# Substitutions in a nanobody against a Pontiella STAS/SEC14 protein

The target is a STAS/SEC14 domain-containing protein from Pontiella, possibly one domain of it.

Target sequence: MPVFKYRLVFEDRGFYLYAHLTGEDSFAASLSYWNEIADKVRELDYRKVLVHEDLMGETDEAEIFDIMMDILPSSTGIQVAFFDENQTNAEINEFGHLIATNRGADIRIFQSLDDARNWIEQTD

Starting nanobody, numbered sequentially along the chain: QVQLVESGGGLVQPGGRLRLSCAASGFTGRISFMQWYRQSPGTERELVAAILIRSGIADYGDSVKGRFTISRDNAKTTVYLEMNSLKPEDTATYYCSAYQNKTPYWGRGTQVTVSS

Computed backbone of the complex, before any changes:
């Protein structure tokens, strides 16, 4: 079994989940922690999550479709606010965002944690 | 100066084909991906196609899958949109976009008119 070098910490915010990732990223890690996040959101019966990434490493462009296709089914009905501290990921994150929203996902990318929090905390 | 210049638009009959080009110049770094959007009057911009410049991996809007193909020429930082089996619903201004350093850049657009 792979030994992942990321740390995922959840914080229950009462009507949305906050997920904070630190450490090292990889293709296998990405599949692992996105599924963990989806499982936790559904366990809490929430429909909103704020994903805060602070990971080292870069996503391989060849893997982006495989990552997105794996996590998309589990994201159904979940609104995601996404903020990544690692600016070298900006373009690949935007392309992944395009893949996801082209298939109906409700995800938004923010350039600050405050903006992500303000958006996800709005009541509908 | 950063520039995106679209060309290749025009008037075509239904079932026809066109090839759009978008030439990028003046960017100070590597462009990671480029896109085509389109917009008809009174509507919002709609994704047509996007391509990762380095790998050539591409994605398409549902309304154009199987009819349109995006490609790139890395030697010139140019992307193409091959448009086949054109329909009146494809009539729009087609915009090229490039994303760099968290900023989307847009061209001025080229008009495609499919008239029966």
């Amino acid at each position: 079994m792979p030994v992942f070098k990321y740390r995922l910490v959840f914080e229950d915010r009462g009507f949305y989940l906050y997920a904070h990732l630190t450490g090292e990223d990889s293709f296998a890690a990405s599949l692992s922690y996105w599924n963990e996040i989806a499982d936790k959101v559904r366990e809490l019966d929430y429909r909103k999550v704020l994903v805060h990434e602070d990971l080292m490493g870069e996503t391989d462009e060849a893997e982006i479709f495989d990552i997105m296709m794996d996590i998309l089914p589990s994201s159904t009905g979940i609104q995601v606010a996404f903020f990544d501290e690692n600016q070298t990921n900006a373009e690949i994150n935007e392309f992944g965002h395009l893949i996801a929203t082209n298939r109906g996902a409700d995800i938004r990318i923010f350039q600050s944690l405050d903006d992500a929090r303000n958006w996800i905390e709005q009541t509908d | 100066q950063v520039q995106l210049v679209e060309s290749g638009g025009g008037l075509v009959q239904p079932g026809g084909r066109l090839r759009l080009s978008c030439a990028a110049s003046g960017f100070t770094g590597r462009i990671s991906f480029m896109q085509w959007y389109r917009q008809s009057p009174g509507t919002e911009r709609e994704l047509v196609a996007a391509i990762l410049i380095r790998s050539g991996i591409a994605d398409y809007g549902d309304s154009v899958k199987g009819r349109f193909t995006i490609s790139r020429d890395n030697a010139k930082t140019t992307v193409y949109l091959e448009m086949n089996s054109l329909k009146p619903e494809d009539t729009a201004t087609y915009y090229c976009s490039a994303y760099q350093n968290k900023t989307p850049y847009w061209g001025r657009g080229t008009q495609v008119t499919v008239s029966s």

Every structure and binding outcome here is a computer prediction, not a measurement.

## Step 1: F33H + Q35I

The binder's F33, in CDR1, packs against target E94 and F95, while its framework residue Q35 only grazes target L98. Does F33H + Q35I help or hurt?

Prediction: It hurts badly, compared with the starting design.

The model finds no reliable pose for this variant. A more polar ring beside target F95 could be the trouble, but this step cannot separate the two substitutions. Neither is kept.

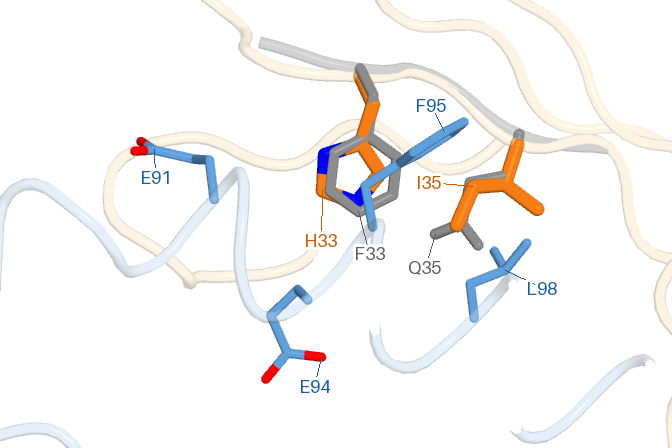
F33H + Q35I overlaid on the earlier design's pose near target E94, F95 and L98, with old side chains gray, new ones orange and target residues blue. Here and below, any dashes link polar atoms that lie close in one sampled model; a bond that most other predictions lack is treated as absent in the text.

## Step 2: L52M + D59V

In the binder's CDR2, L52 rests on target E61 and F95. Binder D59 packs on target F65, hydrogen-bonds to N102 and forms a salt bridge with R103. True or false: L52M + D59V weakens predicted binding.

Prediction: True, it becomes weaker.

The variant's placement is too uncertain to read contacts from. Valine cannot make aspartate's polar interactions, a plausible cost, though the methionine may also contribute. The starting design stays.

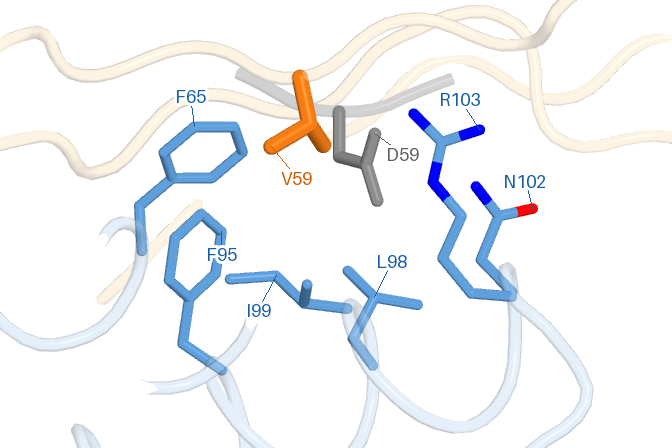
D59V with target F65, N102 and R103 among the surrounding residues.

## Step 3: S32G

The binder's S32, in CDR1, lies against target E91. If S32G were adopted, would it be worth keeping?

Prediction: Yes, binding improves greatly.

G32 hardly reaches target E91, so no added contact explains the gain. Removing the side chain may relieve crowding, or glycine may let the loop adopt a more suitable shape. S32G becomes the running best.

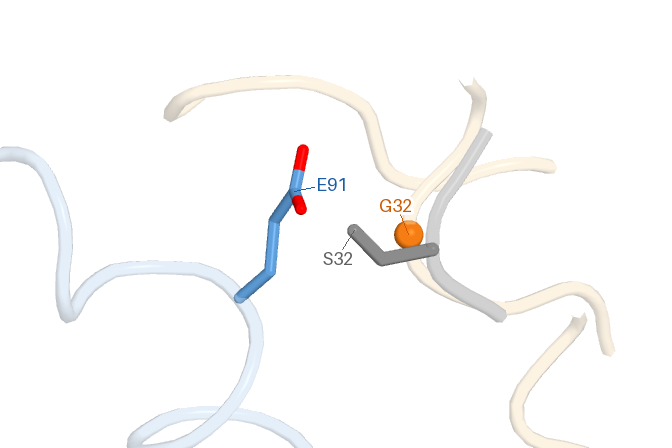
S32G beside target E91.

## Step 4: F33H

The phenyl ring of binder F33 sits on target E94 and F95. Can F33H on its own be regarded as beneficial?

Prediction: No, it is strongly detrimental.

H33 touches the same residues, while binder K102 loses its packing on target Q87. Histidine is smaller and more polar, and probably a poorer partner for target F95. It may account for much of the loss in step 1, and it is dropped.

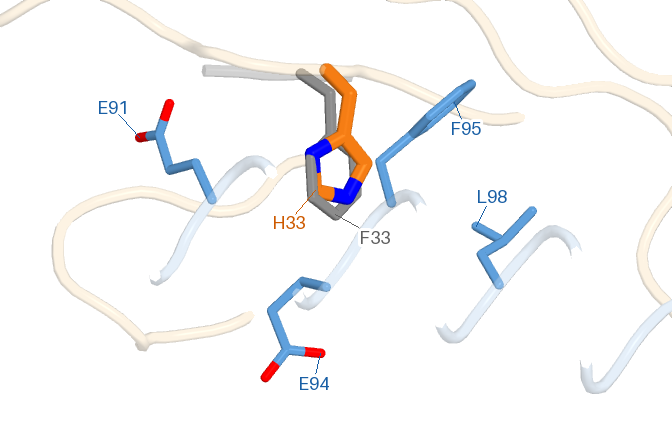
F33H near target E91, E94, F95 and L98.

## Step 5: S55K

Binder S55, in CDR2, packs against target E61 and hydrogen-bonds to it through both side chain and backbone. Is the S55K variant going to bind worse?

Prediction: Yes, worse than the running best.

K55 only brushes target D60 and E61, and the hydrogen bonds disappear. Binder R30 gains salt bridges to target E61 and E91, apparently without making up the difference. A short hydroxyl seems to suit this spot better than a long, flexible cation, so serine stays.

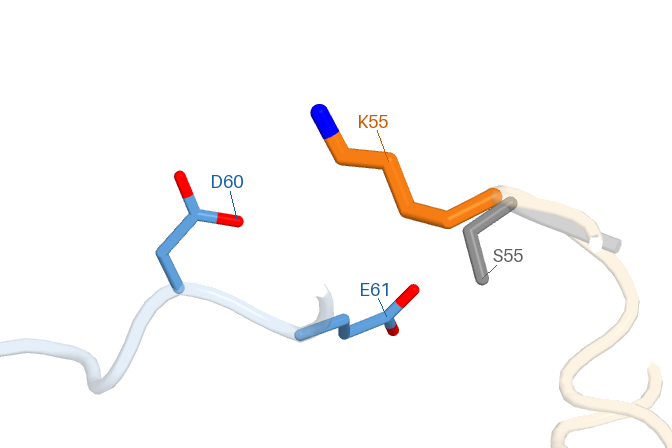
S55K beside target D60 and E61.

## Step 6: L52W + N101G

Binder L52 contacts target E61 and F95, and binder N101, in CDR3, makes a backbone hydrogen bond to target E91. Would L52W + N101G bind better or worse than the running best?

Prediction: Better.

W52 spreads across target E61, E91, I92 and F95 and hydrogen-bonds to E61, while G101 preserves the backbone bond. Binder Y99 trades packing on target E91 for a hydrogen bond to E94. Target E61 loses its contact with binder R54 and its bond to the S55 backbone.

Tryptophan's broad ring and NH group look well matched to this partly greasy, partly acidic patch, although the gain belongs to the pair. Both substitutions join S32G in the running best.

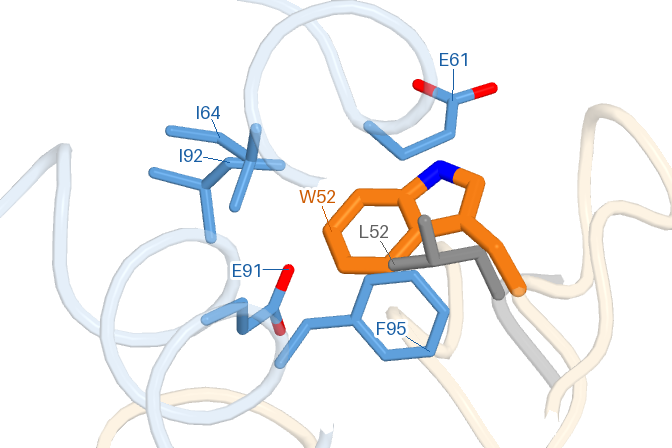
L52W among target E61, I64, E91, I92 and F95.

## Step 7: Y99I + K102R

In the binder's CDR3, Y99 packs on and hydrogen-bonds to target E94, and K102 now does the same with target Q111. Does Y99I + K102R help or hurt?

Prediction: It hurts a great deal.

No dependable pose emerges. Isoleucine lacks tyrosine's ring and hydroxyl, whereas arginine keeps lysine's charge, so Y99I is the likelier cause on chemical grounds. The pair is discarded.

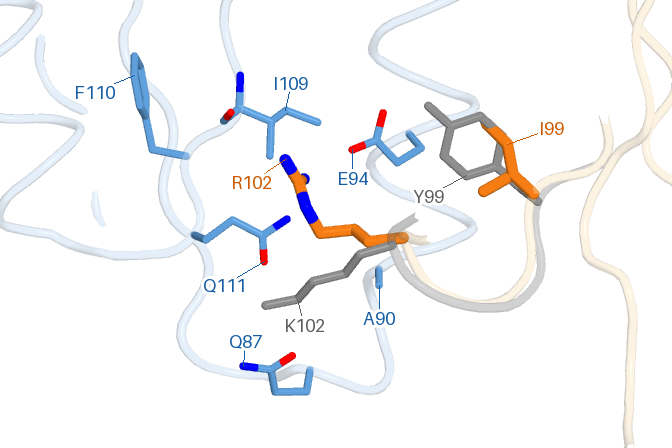
Y99I + K102R overlaid on the earlier design's pose, near target Q87, E94 and Q111.

## Step 8: G32R + W52G

Binder G32 scarcely meets target E91, while binder W52 covers target E61, E91, I92 and F95. True or false: G32R + W52G weakens predicted binding.

Prediction: True, it becomes much weaker.

The model cannot place this variant with confidence. The pair removes a broad packing surface and adds bulk where trimming had helped, and either could be costly. The running best stands.

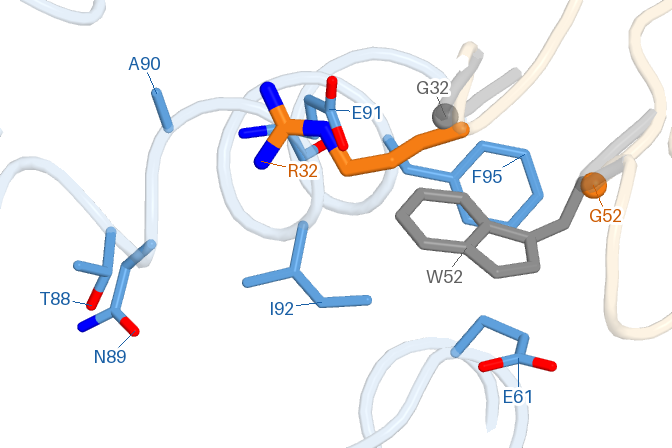
G32R + W52G overlaid on the earlier design's pose, near target E61, E91, I92 and F95.

## Step 9: D59G

Binder D59 touches target F65, hydrogen-bonds to N102 and pairs with the positive charge of R103. Would D59G be worth keeping?

Prediction: No, binding declines sharply.

This single substitution leaves the model without a trustworthy pose. Glycine has no side chain to offer those target residues and may also loosen the binder's backbone. Aspartate looks like an anchor, which fits step 2, and it stays.

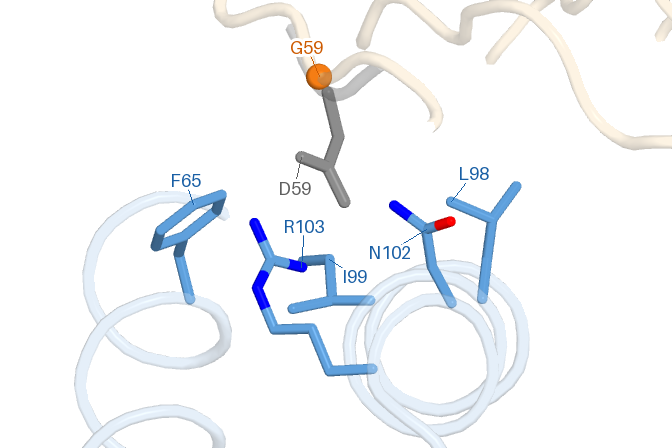
D59G overlaid on the earlier design's pose, near target F65, N102 and R103.

## Step 10: F33Y

Binder F33 still packs against target E94 and F95. Can F33Y, which adds only a hydroxyl, be regarded as beneficial?

Prediction: No, it is highly detrimental.

Y33 keeps both contacts and also reaches target L98, while binder Y99 loses its hydrogen bond to target E94. Histidine and tyrosine both bring polar atoms toward a largely hydrophobic surface, which suggests that this site prefers a nonpolar ring. Phenylalanine is retained.

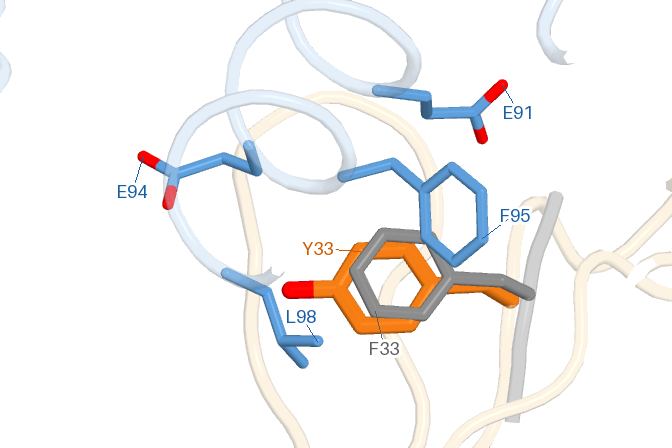
F33Y near target E91, E94, F95 and L98.

## Step 11: G32S + W52L

Binder G32 sits just within reach of target E91, and binder W52 bridges target E61 and the patch around F95. Restoring both original residues leaves N101G as the only difference from the start. Is G32S + W52L going to bind worse than the running best?

Prediction: Yes, far worse.

The pose becomes uncertain. N101G evidently cannot sustain the predicted gains alone, but the two reversions cannot be weighed separately. G32 and W52 remain.

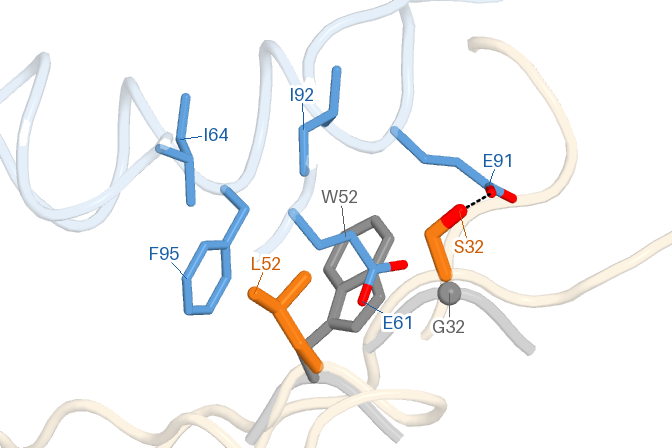
G32S + W52L near target E61, E91, I92 and F95.

## Step 12: I51L + G101A

Binder I51, in CDR2, makes only glancing contact with target F95, and the backbone of binder G101 bonds to target E91. Would I51L + G101A bind better or worse than the running best?

Prediction: Worse.

Both new residues keep those contacts. Binder Y99 gains packing on target E91 but loses its hydrogen bond to E94, and binder K102 shifts its packing from target Q111 to Q87. These rearrangements do not clearly explain the decline or identify its source. Neither substitution is kept.

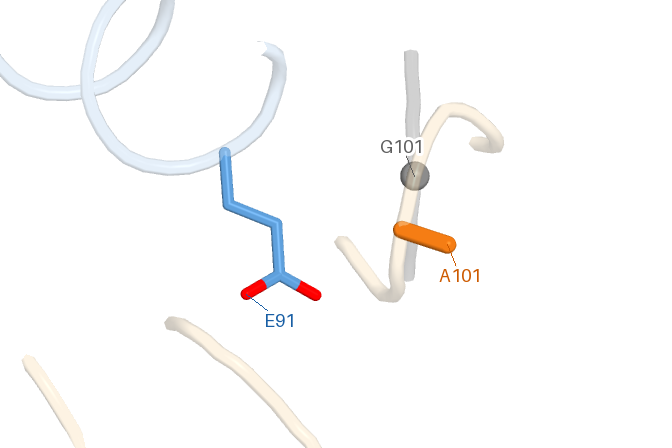
G101A beside target E91.

## Step 13: A50F

Binder A50, in CDR2, sets its methyl group against target L98. Does A50F help or hurt?

Prediction: It hurts.

F50 reaches target F95, L98 and I99. Binder F33 gains contact with target L98 as binder L47 loses it, and binder Y99 no longer hydrogen-bonds to target E94. The ring suits the hydrophobic surface chemically, but its bulk probably disturbs an already close fit. Alanine stays.

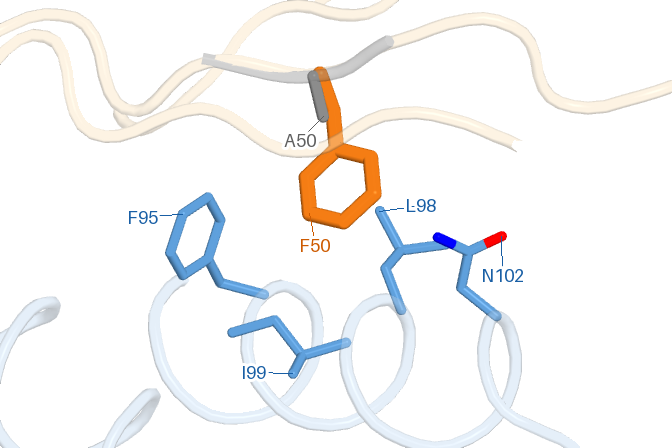
A50F against target F95, L98, I99 and N102.

## Step 14: S55R

Binder S55 packs on target E61 and hydrogen-bonds to it. True or false: S55R weakens predicted binding.

Prediction: True, it becomes weaker.

R55 still packs on target E61 and forms a salt bridge with D60, and binder R54 gains one with target E61. However, serine's hydrogen bond is gone, as is the bond from binder Y99 to target E94. As with lysine, new and probably exposed salt bridges seem a poor exchange for the short hydroxyl. S55 is retained.

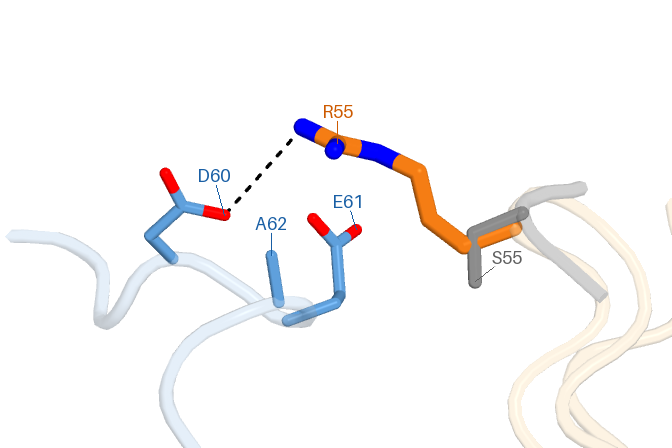
S55R beside target D60, E61 and A62.

## Step 15: D59M + Y99R

Binder D59 engages target F65, N102 and R103, while binder Y99 lies on target E94 and hydrogen-bonds to it. Would D59M + Y99R be worth keeping?

Prediction: No, binding falls steeply.

M59 packs on target L98, I99 and N102 but makes neither of aspartate's polar links. R99 stays on target E94 and forms a salt bridge with it. Binder F33 picks up target L98, while binder A50 loses it and binder L47 leaves target N102.

Given step 9, removing aspartate is a likely cost, though R99 may share the blame. The pair is dropped.

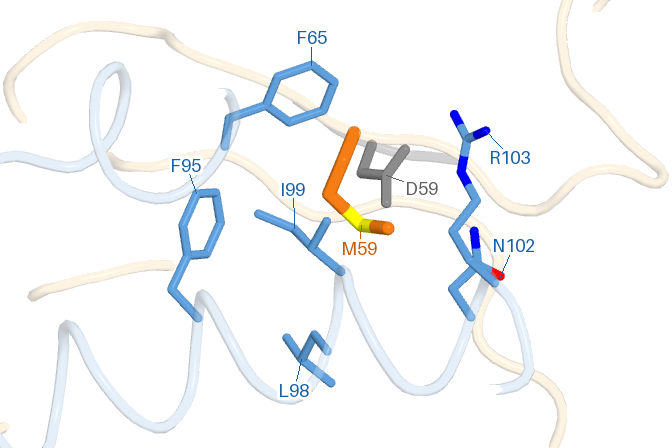
D59M near target F65, L98, I99, N102 and R103.

## Step 16: K102R

Binder K102 rests against target Q111 and hydrogen-bonds to it. Can K102R alone be regarded as beneficial?

Prediction: No, it is inconsequential.

R102 preserves both interactions and adds a hydrogen bond to target Q87. Either long, positive side chain appears to serve, which points to Y99I as the main problem in step 7. The running best keeps lysine.

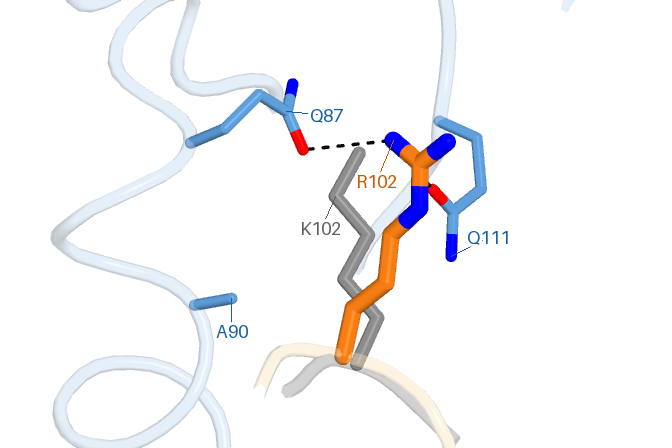
K102R near target Q87, A90 and Q111.

## Step 17: G101R

Binder G101 meets target E91 through a backbone hydrogen bond. Is the G101R variant going to bind worse?

Prediction: No, about equally well.

R101 keeps that bond, as asparagine and alanine did, so the side chain seems to matter little. This casts some suspicion on I51L in step 12.

Binder Y99 gains packing on target E91 and loses its hydrogen bond to E94, and binder K102 stops packing on target Q111. Those losses are therefore unlikely to explain earlier declines by themselves. Glycine stays.

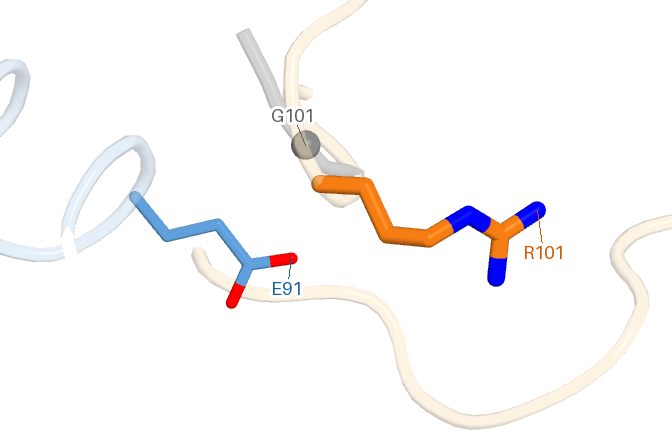
G101R beside target E91.

## Step 18: K102L

Binder K102 reaches target Q111 with both packing and a hydrogen bond. Would K102L bind better or worse than the running best?

Prediction: Much worse.

L102 packs on target A90 and Q111, but its side chain cannot hydrogen-bond. Binder R54 gains a salt bridge to target E61, and binder Y99 loses its bond to target E94. Since arginine is tolerated, this position probably needs a hydrogen-bond donor, a positive charge or both. Lysine remains.

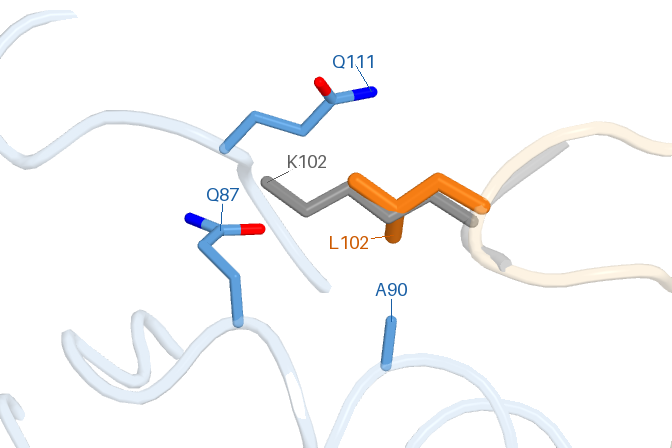
K102L near target Q87, A90 and Q111.

## The overall best design

The best design comes from step 6 and carries S32G + L52W + N101G. It is predicted to bind far better than the start, with a confidently modelled interface.

Final sequence: QVQLVESGGGLVQPGGRLRLSCAASGFTGRIGFMQWYRQSPGTERELVAAIWIRSGIADYGDSVKGRFTISRDNAKTTVYLEMNSLKPEDTATYYCSAYQGKTPYWGRGTQVTVSS

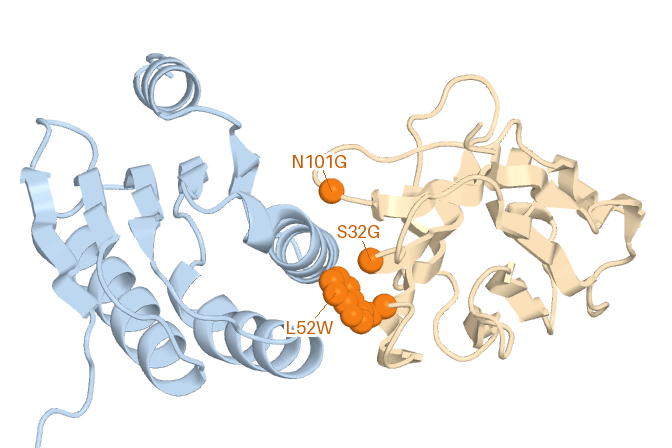
The final complex, with the target pale blue, the binder pale orange and side chains that differ from the start as orange spheres.

## What this target wants from a binder

The predictions favor close hydrophobic packing on the helical surface around target F95 and L98, with polar contacts at its edges. On the binder, that means a nonpolar ring at F33, a small side chain at A50 and glycine at position 32. A broad aromatic at W52, spanning target E61, I92 and F95, is also favored, though it was never tested in isolation.

Around this core, the predictions favor binder D59 facing target N102 and R103, a short hydroxyl at binder S55 for target E61, binder Y99 against target E94, and lysine or arginine at binder 102 near target Q111. Binder 101 contacts the target through its backbone and accepts glycine or arginine. Binder L47, I57 and Y60 also line the interface but were never varied.

On the binder, the predictions disfavor polar rings at 33, bulk at 50, long cations at 55, loss of aspartate at 59 and leucine at 102. Extra contacts or salt bridges often accompany weaker predicted binding here, so they are not reason enough to keep a substitution.